# Nanobody interface with a STAS domain-containing protein

Target, a STAS domain-containing protein: MPPADRINLTEVEGVKVVRFHDRQLFDERTVREVAEQIAVSLPNDGSRIKMVLDFSDVSLISSTLLSKLILLQRRVDASHGKMRLCELSPVLQQVFRTSNLDRLFGIDRDLRSALEVLQLV

Starting nanobody, numbered sequentially along the chain: QLQLVESGGGLVQAGGSMRLSCAASGTIENYLMGWHRQAPGKQRELVARILSKYTYYDDSVKGRFTISRDNTKNTVYLQMNSLKVEDTAVYYCAAEDVDGDDVFEGPQYWGQGTQVTVSS

A model of the two together, with the target as the first chain:
Amino acid sequence: MPPADRINLTEVEGVKVVRFHDRQLFDERTVREVAEQIAVSLPNDGSRIKMVLDFSDVSLISSTLLSKLILLQRRVDASHGKMRLCELSPVLQQVFRTSNLDRLFGIDRDLRSALEVLQLV
Amino acid sequence: QLQLVESGGGLVQAGGSMRLSCAASGTIENYLMGWHRQAPGKQRELVARILSKYTYYDDSVKGRFTISRDNTKNTVYLQMNSLKVEDTAVYYCAAEDVDGDDVFEGPQYWGQGTQVTVSS
């Protein structure tokens, strides 16, 4: 039986947009498979990575997911690209704030706002 | 240290088919394996990748190329059908460790490449 698809990946004007199929990105298998599926889609040809992570369907995240997001941000920075997070619920916004991660990531209210920021890059 | 050796390249007529193989010196089960290509005067570009059951293809090869793996033989394949002159390139096998903190680091191991030439 194949592993479940964990993400939906689309592209809008050169920006990769990732949405998550799971409402809870908490258990280690789910988080690992999410990170792996993102990694499969990332370019290795020196191009700039522009991406948005859309959390509109996500209610819970783990510290393991936060660690993967930090690694992803580093990879995006190494490409001279830019990554935005959007649609964080109030609970998730508080998770980022209490972890002092709200300063590490670009966070926008919604996908439209995130795309506008990335078009200026 | 993982070593990768490509084989199966050569000359083929447009519209033809070819299968590339990449033999690894060790276990590849937990690596994100991929094929890249470099045409004369161009930068190396990603062609296809495979991790477990997940695959990725560049738009230029979707529907024509198929990546697969045999973990018992530590080998990755690229089946190339409906070949076009613009597929002419050196094809490289690559391995990326996606475990733990390396998940987004990109390929760590590369083969030496095999030439594919598609004639009209």

Every structure and every effect on binding described here was predicted by computation rather than measured.

## Contacts across the CDR loops

Judged against the starting design, the G106Q mutant's predicted hold on the target was neither firmer nor looser. Gly106 in CDR3 had grazed target Asn44, whereas glutamine lay against target Arg75. Binder Tyr54 and Tyr56 gained contacts, but Leu51 left target Val40 and Arg49 lost its hydrogen bond to that residue's backbone. Gains and losses may have cancelled, and the starting design remained the running best.

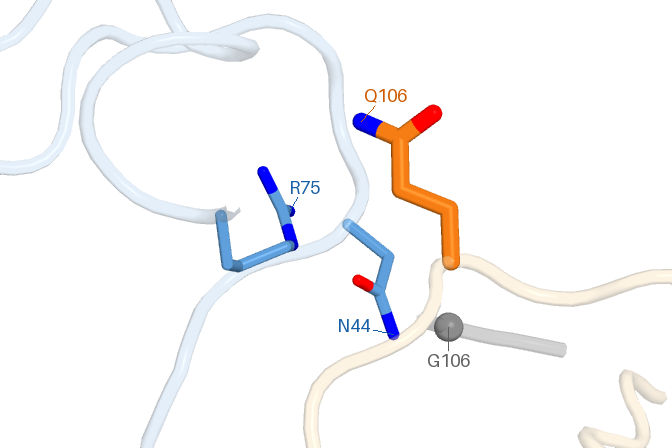
G106Q near target Asn44 and Arg75, with the old side chain in gray, the new one in orange and target residues in blue. Here and below, any dashes link polar atoms that lie close in one sampled model; a bond that most other predictions lack is treated as absent in the text.

Once L32W was in the sequence, predicted affinity was far lower. Leu32 in CDR1 had rested on target Val40, a compact pairing of aliphatic side chains. With tryptophan, the binder could not be placed reliably. The indole was probably too large for this spot, and leucine stayed.

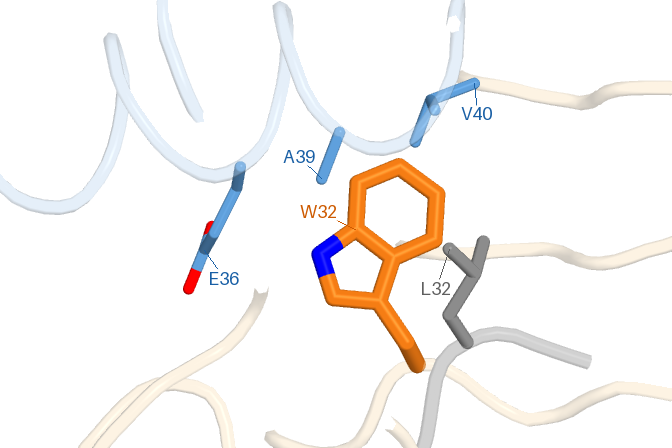
L32W beside target Glu36, Ala39 and Val40.

The computed outcome of Y54W for engagement of the target was essentially no change. Tyr54 in CDR2 had hydrogen-bonded to target Gln37 and the backbone of Pro3 and Ala4, while lying against Pro3 and Gln37. Tryptophan gave up those bonds and leaned on target Asp5 and Gln37, suggesting that an aromatic surface mattered more than the hydrogen bonds. The mutation was not kept.

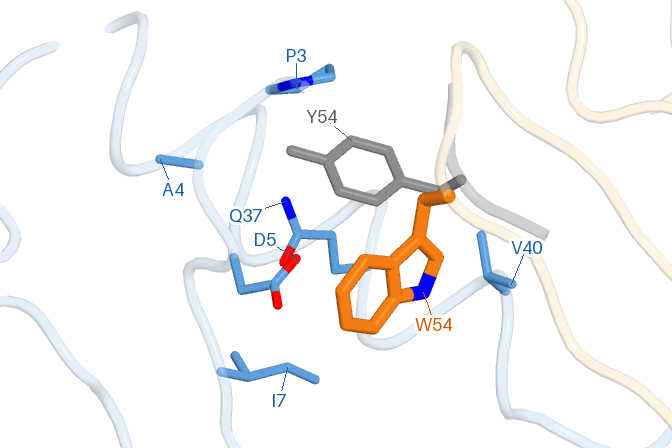
Y54W among target Pro3, Ala4, Asp5 and Gln37.

## CDR3 and the edge near target Asn44

Incorporating Q108T boosted predicted affinity, and this mutant became the running best. Gln108 in CDR3 had made no persistent contact, and the shorter threonine only brushed target Asn44. Binder Tyr54 picked up target Glu33 and Glu36, while binder Arg49 lost hydrogen bonds to the backbone of target Ala39 and Val40. These contacts did not clearly explain the gain, though a β-branched residue may have helped shape the loop.

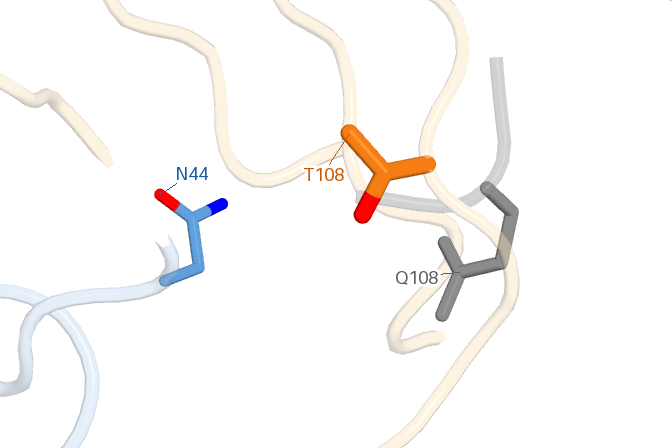
Q108T next to target Asn44.

Carrying R49S/Y56Q/D101N/F104E, the binder was predicted to attach far less firmly, and the set was dropped. No dependable bound arrangement emerged. Phe104 in CDR3 had nestled among target Ala35, Ile38, Ala39, Leu42, Leu71, Leu72 and Arg75, a largely nonpolar pocket between helices where burying a carboxylate would be costly. F104E was thus a likely cause, but the mutant also replaced binder Arg49 and Tyr56, both in contact with target Val40, so the blame could not be assigned.

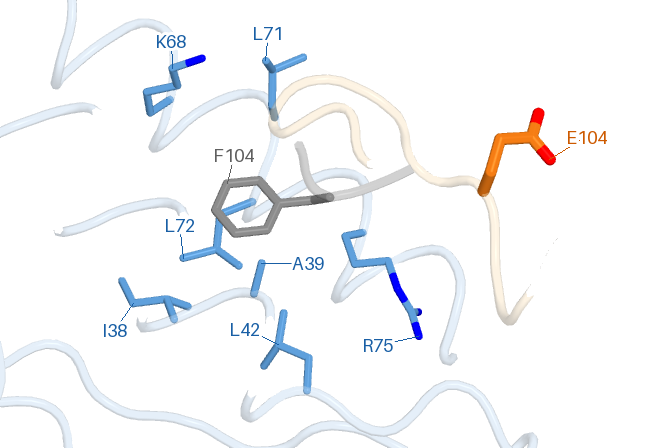
F104E, with the mutant laid onto the earlier design's pose, among target Ile38, Ala39, Leu42, Leu71, Leu72 and Arg75.

Compared with the running best, the D97K/E105G/P107Y/T108I mutant's modelled hold was about the same. Binder positions 97 and 107 had no lasting contact before or after, and glycine at 105 removed only a faint touch on target Arg74. Ile108 settled against target Asn44. This sparse contact probably explained why even a charge reversal was tolerated. None of these mutations was carried forward.

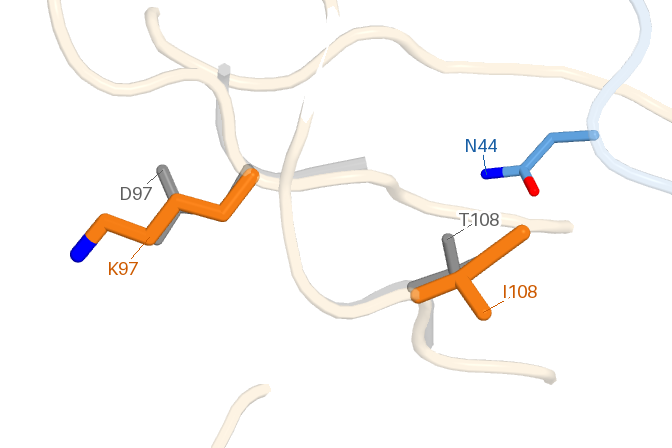
T108I and D97K, shown with target Asn44.

With T108Y in the sequence, expected affinity was far lower. Binder Thr108 had sat just within reach of target Asn44, and tyrosine left the complex without a well-defined geometry. A long, rigid ring may have crowded this edge or disturbed CDR3, so the mutation was discarded.

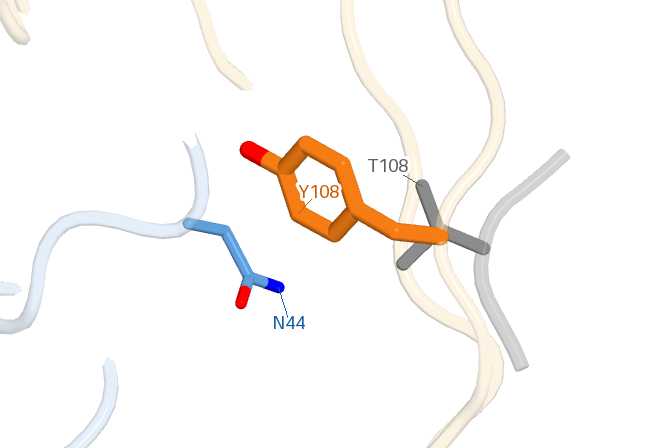
T108Y beside target Asn44.

For T108I alone, the predicted outcome for target engagement was no appreciable change. Isoleucine made fuller contact with target Asn44 than threonine had, without benefit. Both are compact and β-branched, unlike glutamine and tyrosine, so shape seemed more important here than threonine's hydroxyl. Thr108 stayed in the running best.

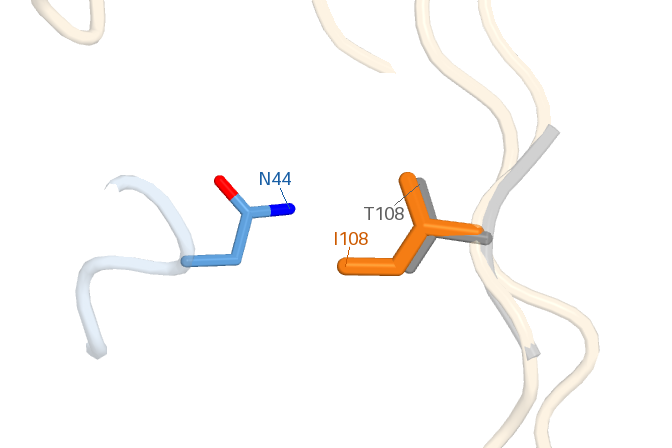
T108I alongside target Asn44.

## The aromatic residues of CDR2

Incorporating Y56A reduced computed affinity. Binder Tyr56 had spanned target Leu9, Val40 and Ser41, whereas alanine reached only Val40. Binder Tyr54 also lost target Glu33 and Glu36. Binder Arg49 regained its hydrogen bonds to the backbone of target Ala39 and Val40, but these apparently could not replace the ring's broad coverage. Tyrosine was retained.

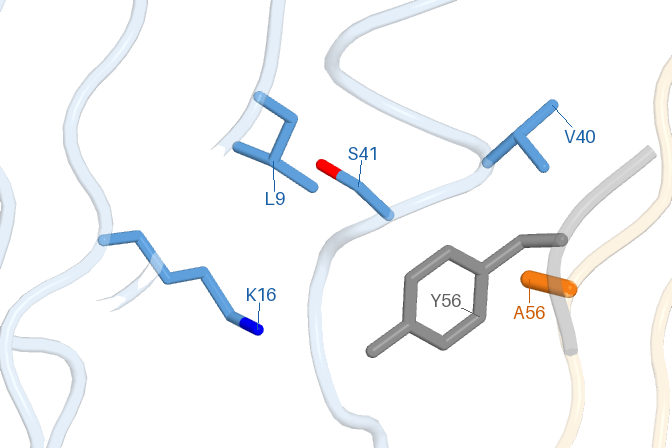
Y56A near target Leu9, Lys16, Val40 and Ser41.

Carrying Y54F, the binder was predicted to attach more firmly, making this the running best. Tyr54 had hydrogen-bonded to target Glu33 and lain along Glu33, Glu36, Gln37 and Val40. Phenylalanine kept Gln37 and Val40 and met target Pro3 and Asp5. Binder Leu51 returned to target Val40, and binder Arg49 bonded again to the backbone of target Ala39 and Val40. As with Y54W, the hydroxyl looked dispensable, and removing it without adding bulk may have let the ring settle more easily.

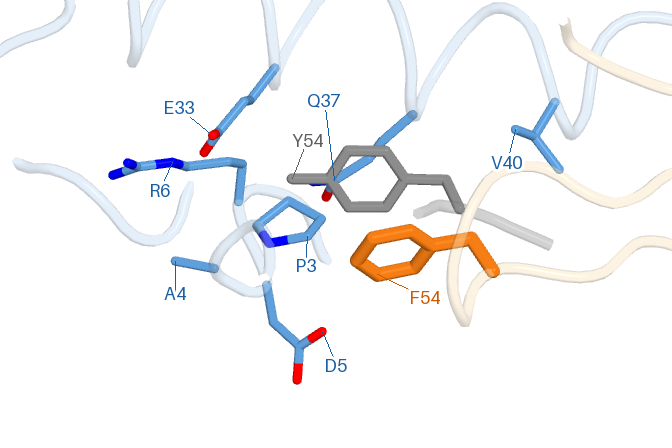
Y54F among target Pro3, Asp5, Glu33, Gln37 and Val40.

## The CDR3 tip against the target helices

Judged against the running best, the D99S/G100E/D102N/V103P mutant had a firmer predicted hold, and it was carried forward. Glu100 preserved glycine's backbone hydrogen bond to target Lys68 and added a salt bridge with target Arg32. Asn102 rested on target Leu71, where aspartate had made no steady contact. Pro103 extended valine's contact with target Ala35 to Ala39, while position 99 stayed off the target.

Elsewhere, framework Leu46 engaged target Pro43 and Asp45, although binder Arg49 again lost its bonds to target Ala39 and Val40. Charge pairing and a loop stiffened by proline were plausible contributors, but no mutation was tested separately.

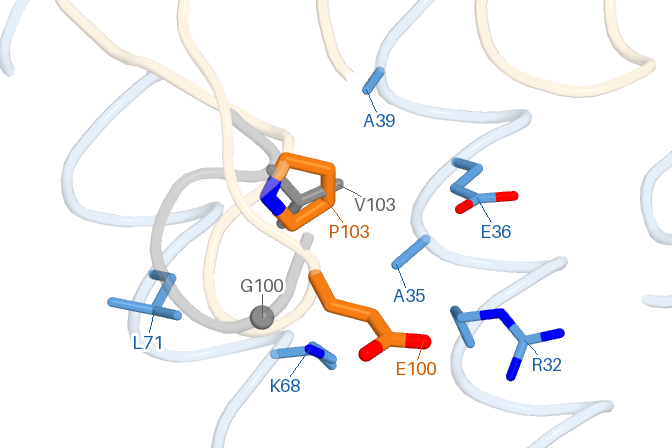
V103P and G100E with target Arg32, Ala35, Ala39 and Lys68.

Once I50W/E96R/D101P/F104L was introduced, modelled affinity was far lower, and the set was rejected. The prediction gave no trustworthy placement. Binder Ile50 and Glu96 had only skimmed the target, but the backbone of Asp101 had bonded to target Lys68, and Phe104 had filled the nonpolar pocket. Proline could have distorted the loop, leucine could have underfilled the pocket, or the other mutations could have disturbed the nanobody itself.

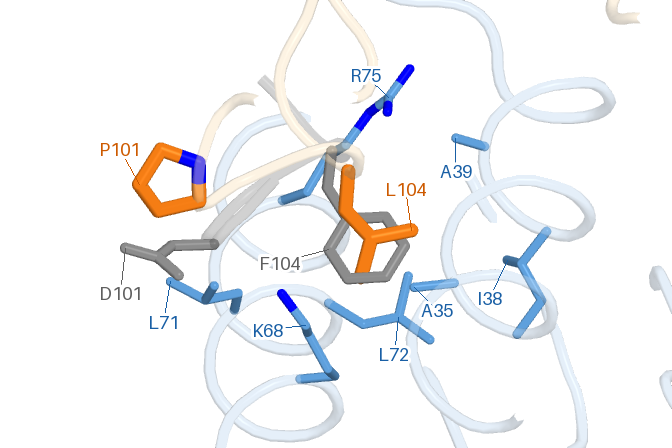
F104L and D101P among target Ala35, Ile38, Lys68, Leu71, Leu72 and Arg75.

The predicted outcome of P103Y for engagement of the target was a large loss. Binder Pro103 had fitted against target Ala35 and Ala39, whereas tyrosine contacted Ala35 and Glu36. Farther away, binder Leu46 lost target Pro43 and Asp45, and binder Tyr56 lost a hydrogen bond to target Lys16. Since valine and proline had both been accommodated, the bulkier ring probably shifted the binder on this helix. Proline stayed.

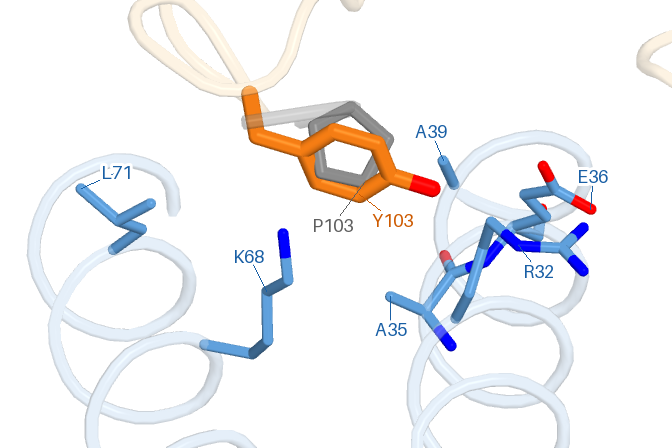
P103Y beside target Ala35, Glu36 and Ala39.

## CDR2 and its neighbouring loops

Incorporating R49Q lowered predicted affinity. Binder Arg49 had lain against target Val40 and hydrogen-bonded to the backbone of Leu42. Glutamine bonded to target Asn44 and the backbones of Val40 and Leu42, but gave up the packing on Val40. Target Glu33 also lost its salt bridge with binder Lys53 and its contact with binder Phe54. Arginine's long side chain may have positioned CDR2 in a way that extra hydrogen bonds could not, and it was kept.

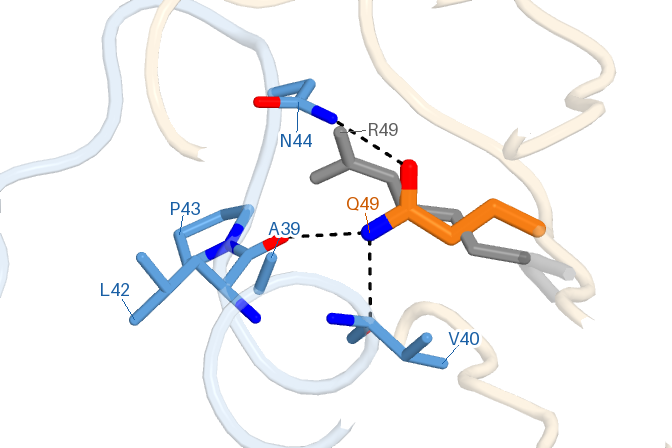
R49Q near target Val40, Leu42 and Asn44.

Carrying L32I/F54L/E100R/F104S, the binder was expected to attach much less firmly, and the running best stood. No convincing complex was obtained. The mutations removed the binder's rings at 54 and 104, and put a positive charge where Glu100 had paired with target Arg32. They also reshaped binder residue 32, which had rested on target Ala39. Lost nonpolar contact and charge repulsion were reasonable explanations, but their shares could not be separated.

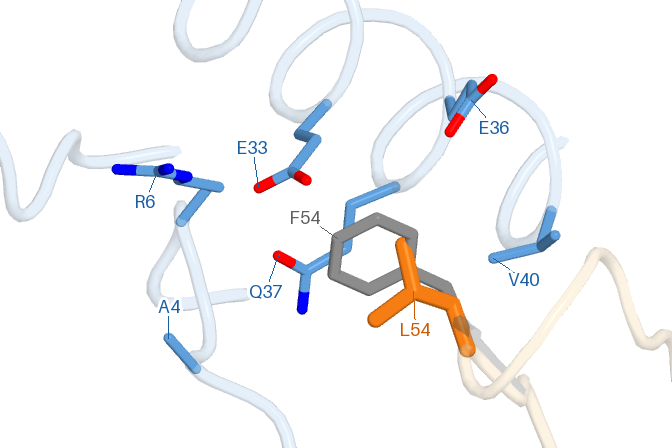
F54L, with the mutant laid onto the earlier design's pose, near target Glu33, Glu36, Gln37 and Val40.

## The whole interface

The best design overall carried Y54F/D99S/G100E/D102N/V103P/Q108T. It was predicted to bind far better than the starting nanobody, with a confidently modelled interface.

Final sequence: QLQLVESGGGLVQAGGSMRLSCAASGTIENYLMGWHRQAPGKQRELVARILSKFTYYDDSVKGRFTISRDNTKNTVYLQMNSLKVEDTAVYYCAAEDVSEDNPFEGPTYWGQGTQVTVSS

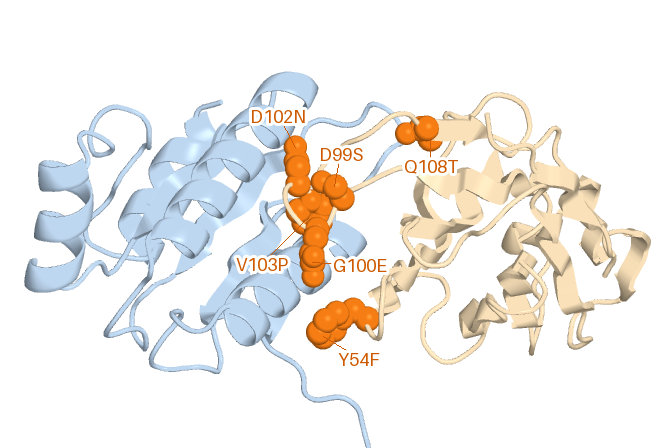
The final complex, with the target in pale blue, the binder in pale orange and side chains that differ from the start as orange spheres.

The predictions favored a binder that covered the target helix around Ala35 to Val40 with both CDR2 and CDR3. In CDR2, this meant an aromatic ring at 54, preferably phenylalanine, a broad tyrosine at 56 and a long arginine at 49 reaching the target backbone. In CDR3, the favored design placed Phe104 in the nonpolar pocket, a compact residue at 103 against the target's alanines and glutamate at 100 opposite target Arg32. A β-branched threonine or isoleucine suited binder position 108, while 97 and 105 to 107 tolerated the changes tried.

The predictions disfavored bulky rings at binder positions 32, 103 and 108, and shorter side chains at 49 and 56. Every mutant that replaced Phe104 also fared far worse, although always alongside other mutations. Added hydrogen bonds were a poor guide to predicted affinity, and side chains that fitted the available space appeared to matter more.